# Side-chain variations in a minibinder for an HPr domain

A methionine projects from a helix of the target, an HPr domain-containing protein from Alphaproteobacteria, offering a flexible, nonpolar surface in a site that also holds several arginines. The binder is a 64-residue minibinder with three helices. All structures and binding outcomes here come from computation, not experiment.

Target sequence: MALFGHETRQDTRDRTNPMTETYADDEERPPVPEGGFLRILPIINRRGLHARASAKFVQMVERFDATVAVTRAGETVGGRSIMGLLTLGAAQGTSIAVTAVGADAETCLDAIEALLADKFGEDE

Starting design: SPKYLKRTAFYLKSAFKAGGDREIIKEGFREFIREDLAKDPGPDAEELLEKVMKKFEEILDELQ

Predicted structure:
């Protein structure tokens, strides 16, 4: 049975309404600190934000002079907390809201965005 | 999966709050994270495990 279009996903979001795809993200959009930046970034790697991916996220943030916070589903964790990140529930197909403030804030967000787009260096 | 990671962490913290044995809960979480790291092995797995466990222990301290 080919297409894998076997509905193995249980997805309760209404996919026919693009605006409702981001309702959880809207409720989870944190306030942006003064002088800070916000990026809504998709999780596209198969395993999502598991322990090693979270560690890579933290290692990336640690390269920059920036205070980073990550928000999902109404929960906000520090961008330097591996434990916080891995328990956000950020599975493939979800999004995270990342805020950054500091001297390197925008460059930090660029690097984070690139890391996620590269699937944390994972093959899938 | 991240949802499974989130759920397991919640269960272990709840068991601790309900009076569960600290060392049993720590070892349960350690094994759980070790299994997660084993899915993409690397030379830094033990270092990562220890970093995660240090934070988990801090959370348990706060719950006492």
């Amino acid at each position: 049975m080919a297409l894998f279009g076997h509905e193995t996903r249980q997805d309760t979001r209404d996919r026919t309404n693009p605006m409702t795809e981001t309702y959880a993200d809207d409720e989870e959009r944190p306030p942006v600190p003064e002088g800070g930046f916000l990026r809504i970034l998709p999780i596209i790697n198969r395993r999502g934000l598991h322990a090693r991916a979270s560690a890579k996220f933290v290692q990336m943030v640690e390269r920059f002079d920036a205070t980073v916070a990550v928000t999902r589903a109404g929960e906000t964790v520090g961008g330097r907390s591996i434990m916080g990140l891995l328990t956000l529930g950020a599975a493939q197909g979800t999004s995270i809201a990342v805020t950054a403030v500091g001297a390197d804030a925008e460059t930090c967000l660029d690097a984070i965005e690139a890391l996620l787009a590269d699937k944390f260096g994972e093959d899938e | 999966s991240p949802k499974y990671l989130k759920r397991t962490a919640f269960y272990l913290k709840s068991a601790f709050k309900a009076g569960g044995d600290r060392e049993i809960i720590k070892e349960g979480f350690r094994e759980f994270i070790r299994e997660d790291l084993a899915k993409d092995p690397g030379p830094d797995a033990e270092e990562l495990l220890e970093k995660v466990m240090k934070k988990f222990e801090e959370i348990l301290d706060e719950l006492q």

At the start, binder helix 1 lies against the target's H50 and L86 to A91, helix 2 and the following loop meet its R47 and R52, and helix 3 covers its I82 and the methionine, M83.

## Trial 1: K to E at position 39, D to G at position 40

Against the starting design, predicted binding gives a large advantage to the start. There, K39 rests on target R47, and D40 forms salt bridges with target R47 and R52. The variant cannot be placed reliably; losing those bridges and loosening the loop may contribute.

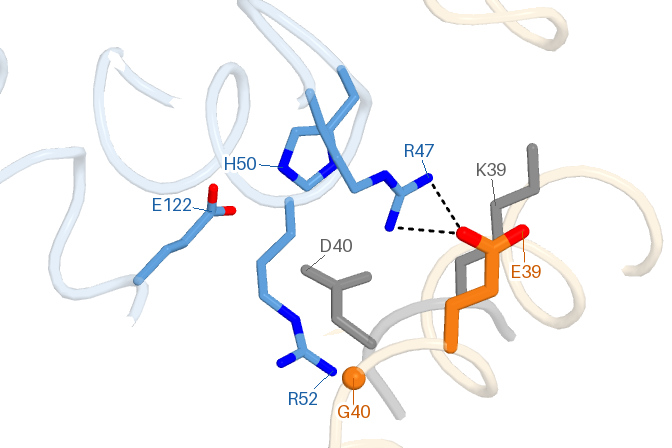
K to E at position 39 and D to G at position 40, with old side chains gray, new ones orange, and target R47, H50, R52 and E122 blue. Dashes in these pictures mark polar contacts in a single prediction; some don't hold up in repeat predictions, and the text doesn't count them.

## Trial 2: L to K at position 5, K to R at position 55

Predicted affinity decreases relative to the start. L5 lies against target H50 and L86, whereas lysine finds no lasting partner, and the binder shifts. R55 still touches target M83, so the lost nonpolar contact seems the likelier cause.

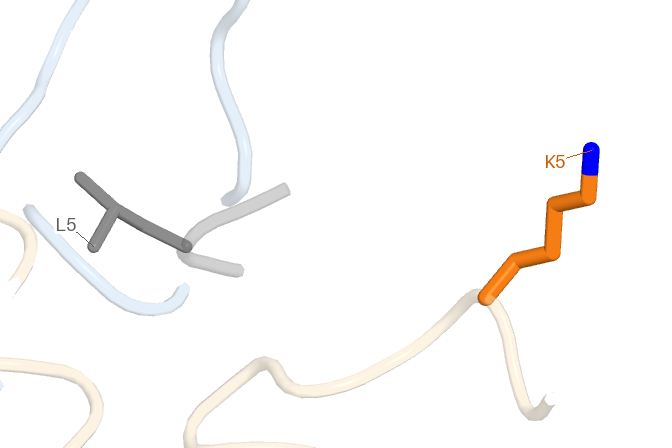
L to K at position 5, with the old binder overlaid on the new pose.

## Trial 3: D to E at position 44, F to D at position 56

This pair hurts predicted binding. Position 44 loses its salt bridge to target R52. D56 gains hydrogen bonds to the target backbone at I82 and M83, but the binder moves, and these apparently cannot repay the missing bridge and aromatic ring.

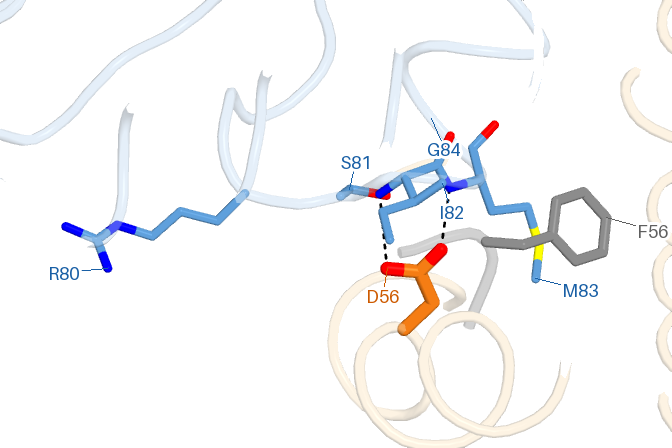
F to D at position 56, beside target S81, I82 and M83.

## Trial 4: L to I at position 48, K to E at position 55

In modelled binding, the variant holds a large advantage and becomes the best design so far. I48 keeps leucine's contacts with target R52 and A55. Where K55 only leans on target M83, E55 hydrogen-bonds to target S81 and the backbone of I82 and M83. A carboxylate suits the exposed amides at a helix start, a plausible explanation, though neither mutation is tested alone.

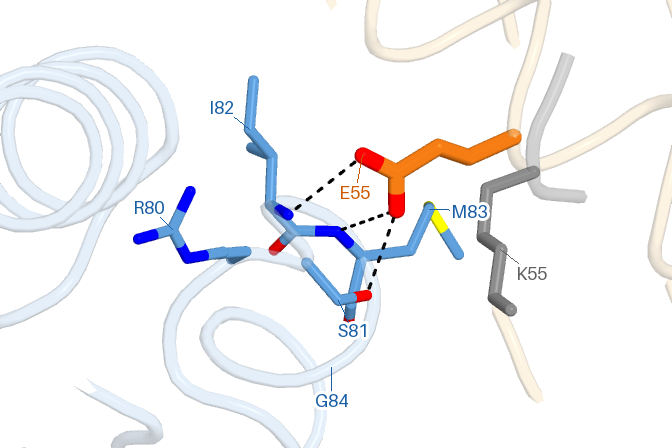
K to E at position 55, beside target S81, I82 and M83.

## Trial 5: P to V at position 2, D to S at position 36

Computed affinity falls below that of the best design so far. V2 trades target G48 and A90 for L49 and H50. S36 keeps a backbone hydrogen bond to target R47, but the short, neutral side chain loses both the salt bridge to it and the bond to target A51.

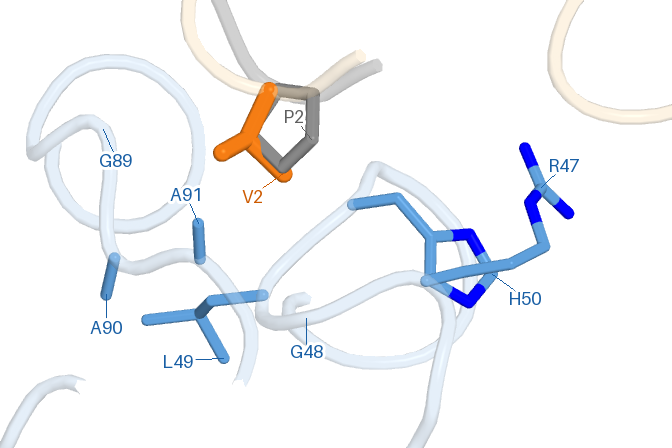
P to V at position 2, among target R47 to H50 and G89 to A91.

## Trial 6: V to M at position 52, F to M at position 56

The two methionines are predicted to hurt binding. M52 additionally reaches target L86 and M56 stays on target M83, but the binder shifts and P2 leaves target G48, G89 and A90. The new packing may disturb the fit elsewhere.

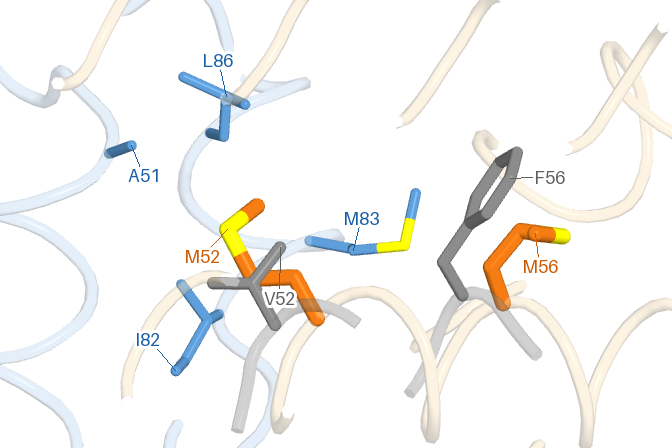
V to M at position 52 and F to M at position 56, near target I82, M83 and L86.

## Trial 7: I to Y at position 33, G to W at position 42

The predicted advantage lies heavily with the best design so far. I33 and G42 only graze the target, while Y33 meets its A51 and W42 its R47, H50 and R52. The added bulk probably forces the accompanying shift, which strips several contacts from binder P2.

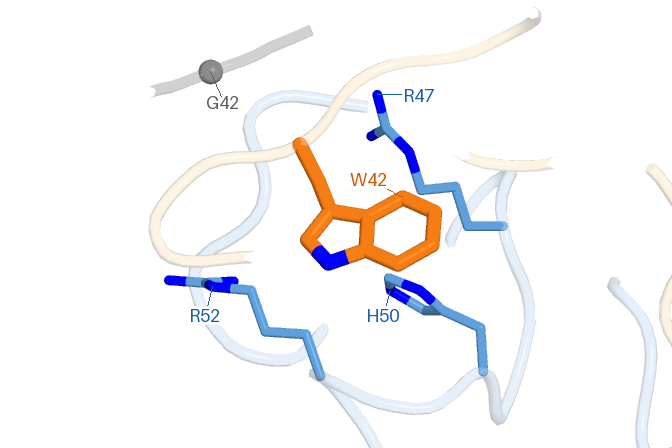
G to W at position 42, beside target R47, H50 and R52.

## Trial 8: F to M at position 29, K to E at position 39, A to D at position 45, I to S at position 59

Predicted affinity increases, and all four mutations carry forward. E39 replaces a like-charge encounter with a salt bridge to target R47, and D45 bridges to target R52, which alanine hardly reaches. M29 stays on target M83, while S59 lets go of it. Better charge pairing may help, but the contributions cannot be separated.

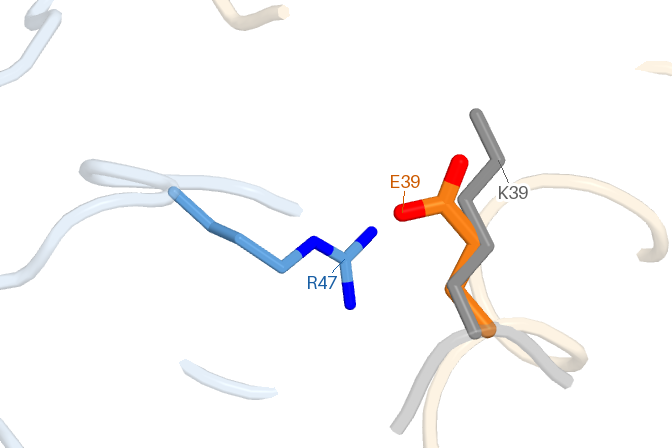
K to E at position 39, beside target R47.

## Trial 9: L to M at position 5, E to S at position 55

Together these hurt modelled binding. The binder shifts, and position 5 moves from target H50 and L86 to G89, A90 and A91. S55 retains the bonds to the target backbone but loses the one to target S81, perhaps for lack of reach.

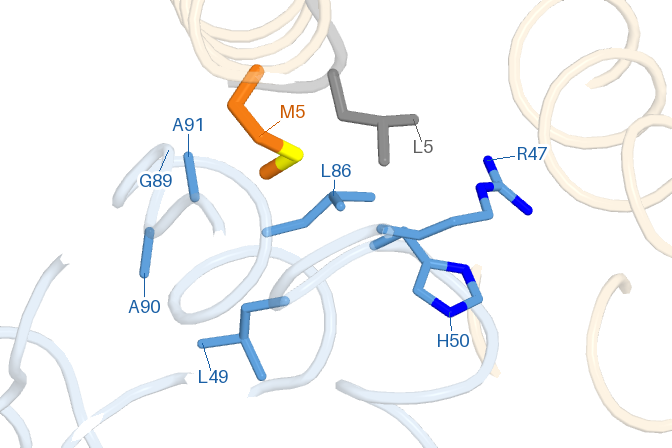
L to M at position 5, near target H50, L86 and G89 to A91.

## Trial 10: K to E at positions 6 and 13, L to I at position 37, E to L at position 55

The best design so far has a large advantage in computed binding. E6 loses the salt bridge to target E75, and I37 largely withdraws from target A51 and R52. L55 touches target V58 and I82 but cannot make glutamate's hydrogen bonds. In the shifted pose, E13 newly meets target M83, apparently little compensation.

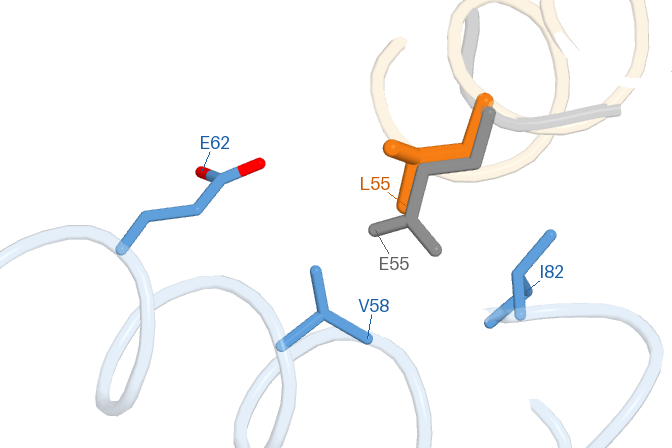
E to L at position 55, near target V58, E62 and I82.

## Trial 11: E to D at position 39, G to A at position 42

Expected affinity drops sharply. D39 preserves the salt bridge to target R47, A42 settles against target R52, and binder L5 loses target H50. These modest changes do not explain so large a drop; the loop may need glycine's backbone freedom.

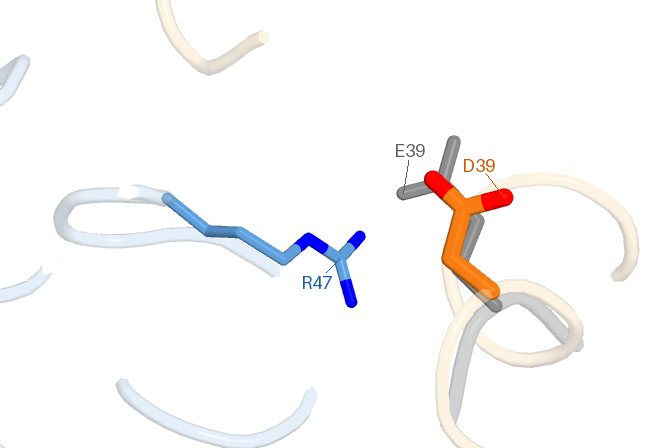
E to D at position 39, beside target R47.

## Trial 12: P to L at position 2, I to N at position 48

This pair badly hurts predicted binding. L2 gains target H50 but gives up R47, G48 and A91, suggesting that compact proline fits these target loops better. N48 still touches target A55, but sets a polar amide against a methyl group.

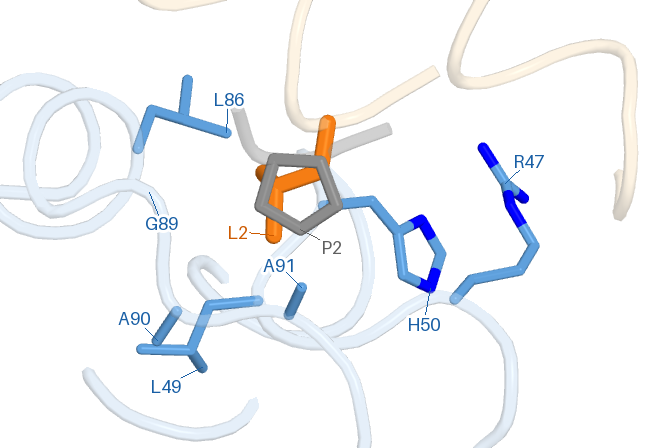
P to L at position 2, near target L49, H50, G89 and A90.

## Trial 13: P to V at position 2, D to Q at position 36, E to Y at position 39, E to I at position 55

Modelled binding favors the best design so far by a wide margin. The mutations remove the proline and the carboxylates that engage target R47 and S81 to M83. No dependable pose emerges, so the new contacts are unknown.

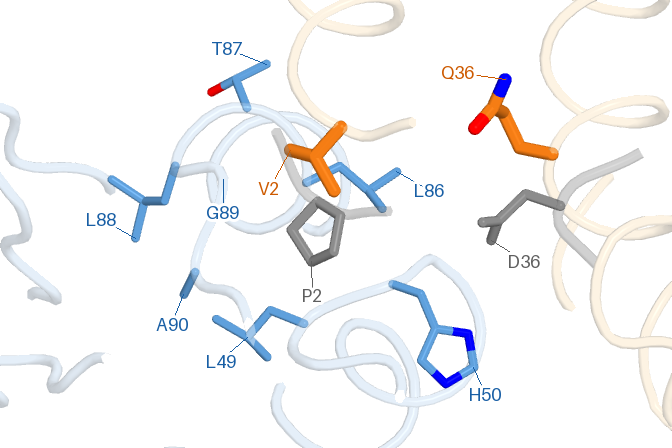
P to V at position 2 and D to Q at position 36, with target L49, H50 and L86 to A90.

## Trial 14: D to Q at position 36, P to Q at position 41, D to E at position 45, E to S at position 55

Computed affinity decreases. The binder shifts, and Q36, Q41 and E45 hold no stable contacts, ending the salt bridges from position 36 to target R47 and from 45 to target R52. S55 again misses target S81. Since E45 remains acidic, geometry seems to matter alongside charge.

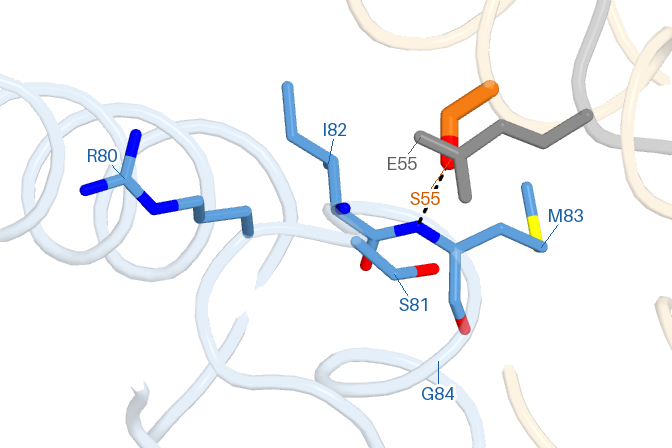
E to S at position 55, beside target S81, I82 and M83.

## Trial 15: A to I at position 9, E to K at position 39

These mutations help predicted binding, and both are kept. A9 scarcely reaches the target, whereas I9 nestles against its L86 and T87, although binder L5 and V52 lose touch with L86. K39 gives up the salt bridge to target R47. The new nonpolar packing probably outweighs that loss, or the bridge is worth little.

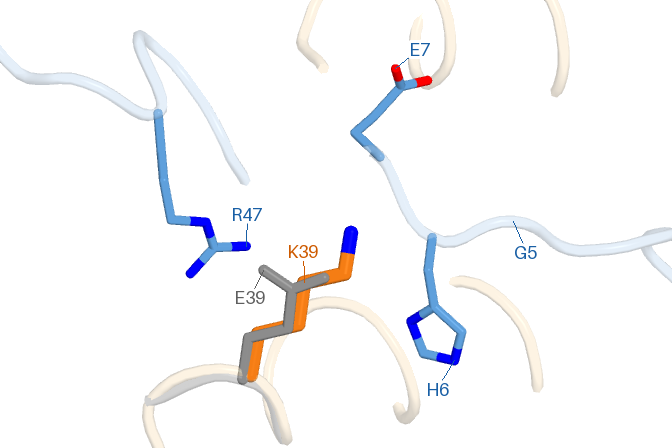
E to K at position 39, near target E7 and R47.

## Trial 16: L to M at position 5, P to Q at position 41, G to Y at position 42, D to Y at position 45

A large predicted advantage goes to the best design so far. M5 exchanges target H50 for L86, Q41 finds no partner, and Y45 forfeits the salt bridge to target R52. Y42 engages target R52, E122 and D123, but possibly at the cost of straining the loop.

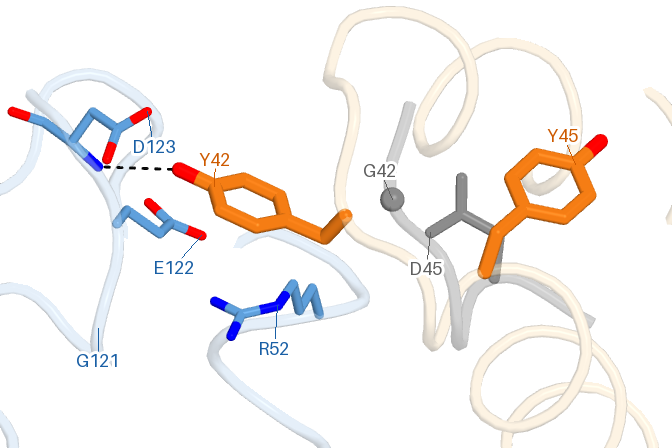
G to Y at position 42 and D to Y at position 45, near target R52, E122 and D123.

## Trial 17: K to T at position 39, F to M at position 56

Predicted affinity is roughly maintained, and the variant is not adopted. T39 touches target R47 without lysine's like charge, and M56 takes over phenylalanine's contact with target M83. Both may be tolerated, or their effects may cancel.

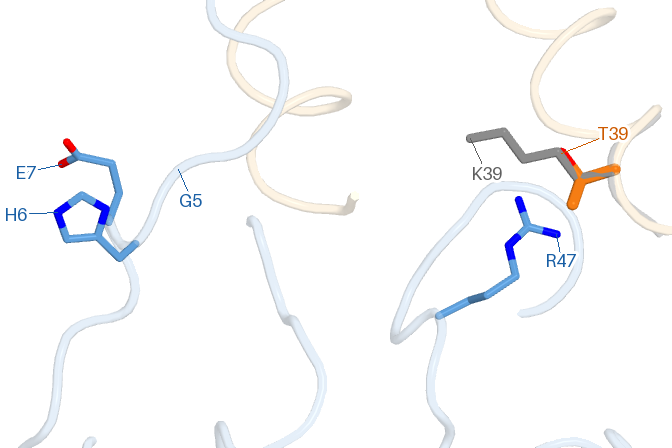
K to T at position 39, near target E7 and R47.

## Trial 18: S to N at position 1, I to W at position 9, D to P at position 36, D to N at position 40

This set greatly hurts modelled binding. Position 1 stays unengaged, W9 leaves target L86 and T87 for M83, and N40 adds a hydrogen bond to target H50 as the binder shifts. P36 loses aspartate's bonds to target R47 and A51, and may also distort helix 2.

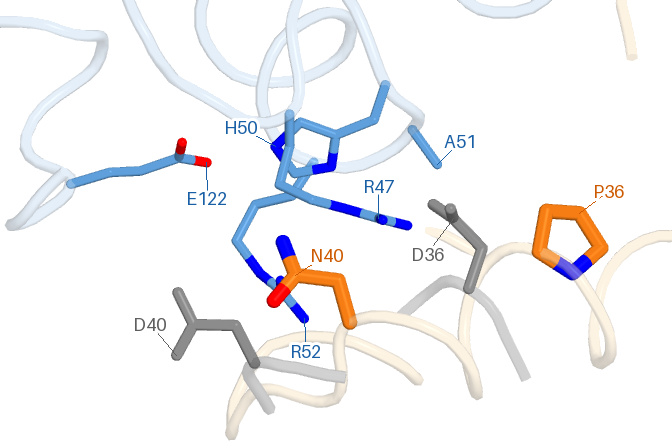
D to P at position 36 and D to N at position 40, near target R47, H50, A51 and R52.

## The final design

The trial 15 variant is the best overall, with a confidently modelled interface and far better predicted binding than the start. It carries I9, M29, D45, I48, E55 and S59, with position 39 back at lysine.

Final sequence: SPKYLKRTIFYLKSAFKAGGDREIIKEGMREFIREDLAKDPGPDDEEILEKVMKEFEESLDELQ

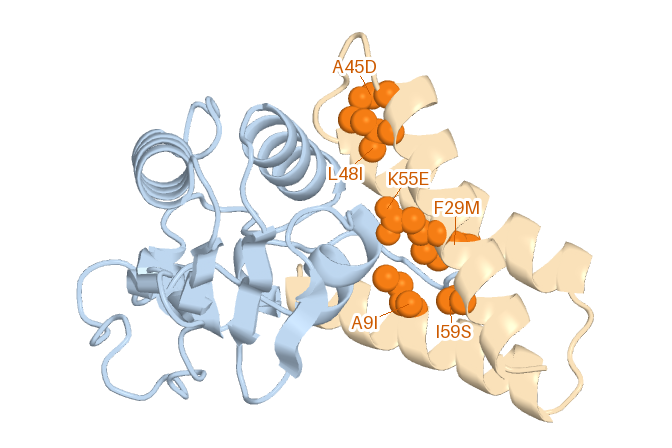
The final complex, with the target pale blue, the binder pale orange, and side chains that differ from the start as orange spheres.

## What this target wants

Because the mutations come in groups, preferences at single positions are inferences. The predictions favor well-placed acids on the binder: E55 at target S81 and the backbone of I82 and M83, D36 at target R47 and A51, and D45 at target R52. Binder K6 supplies the opposite charge for target E75, while position 39 appears more permissive.

They also favor nonpolar side chains of fitting size: P2 against the target loops, L5 on target H50, I9 on target L86 and T87, L37 on target A51 and R52, I48 on target A55, V52 on target I82, and F56, or possibly methionine, on target M83.

Predicted binding suffers in every variant that replaces binder P2, L5, D36, G42 or E55, so those substitutions are best avoided, as is extra bulk that gains local contacts while moving the binder out of its pose.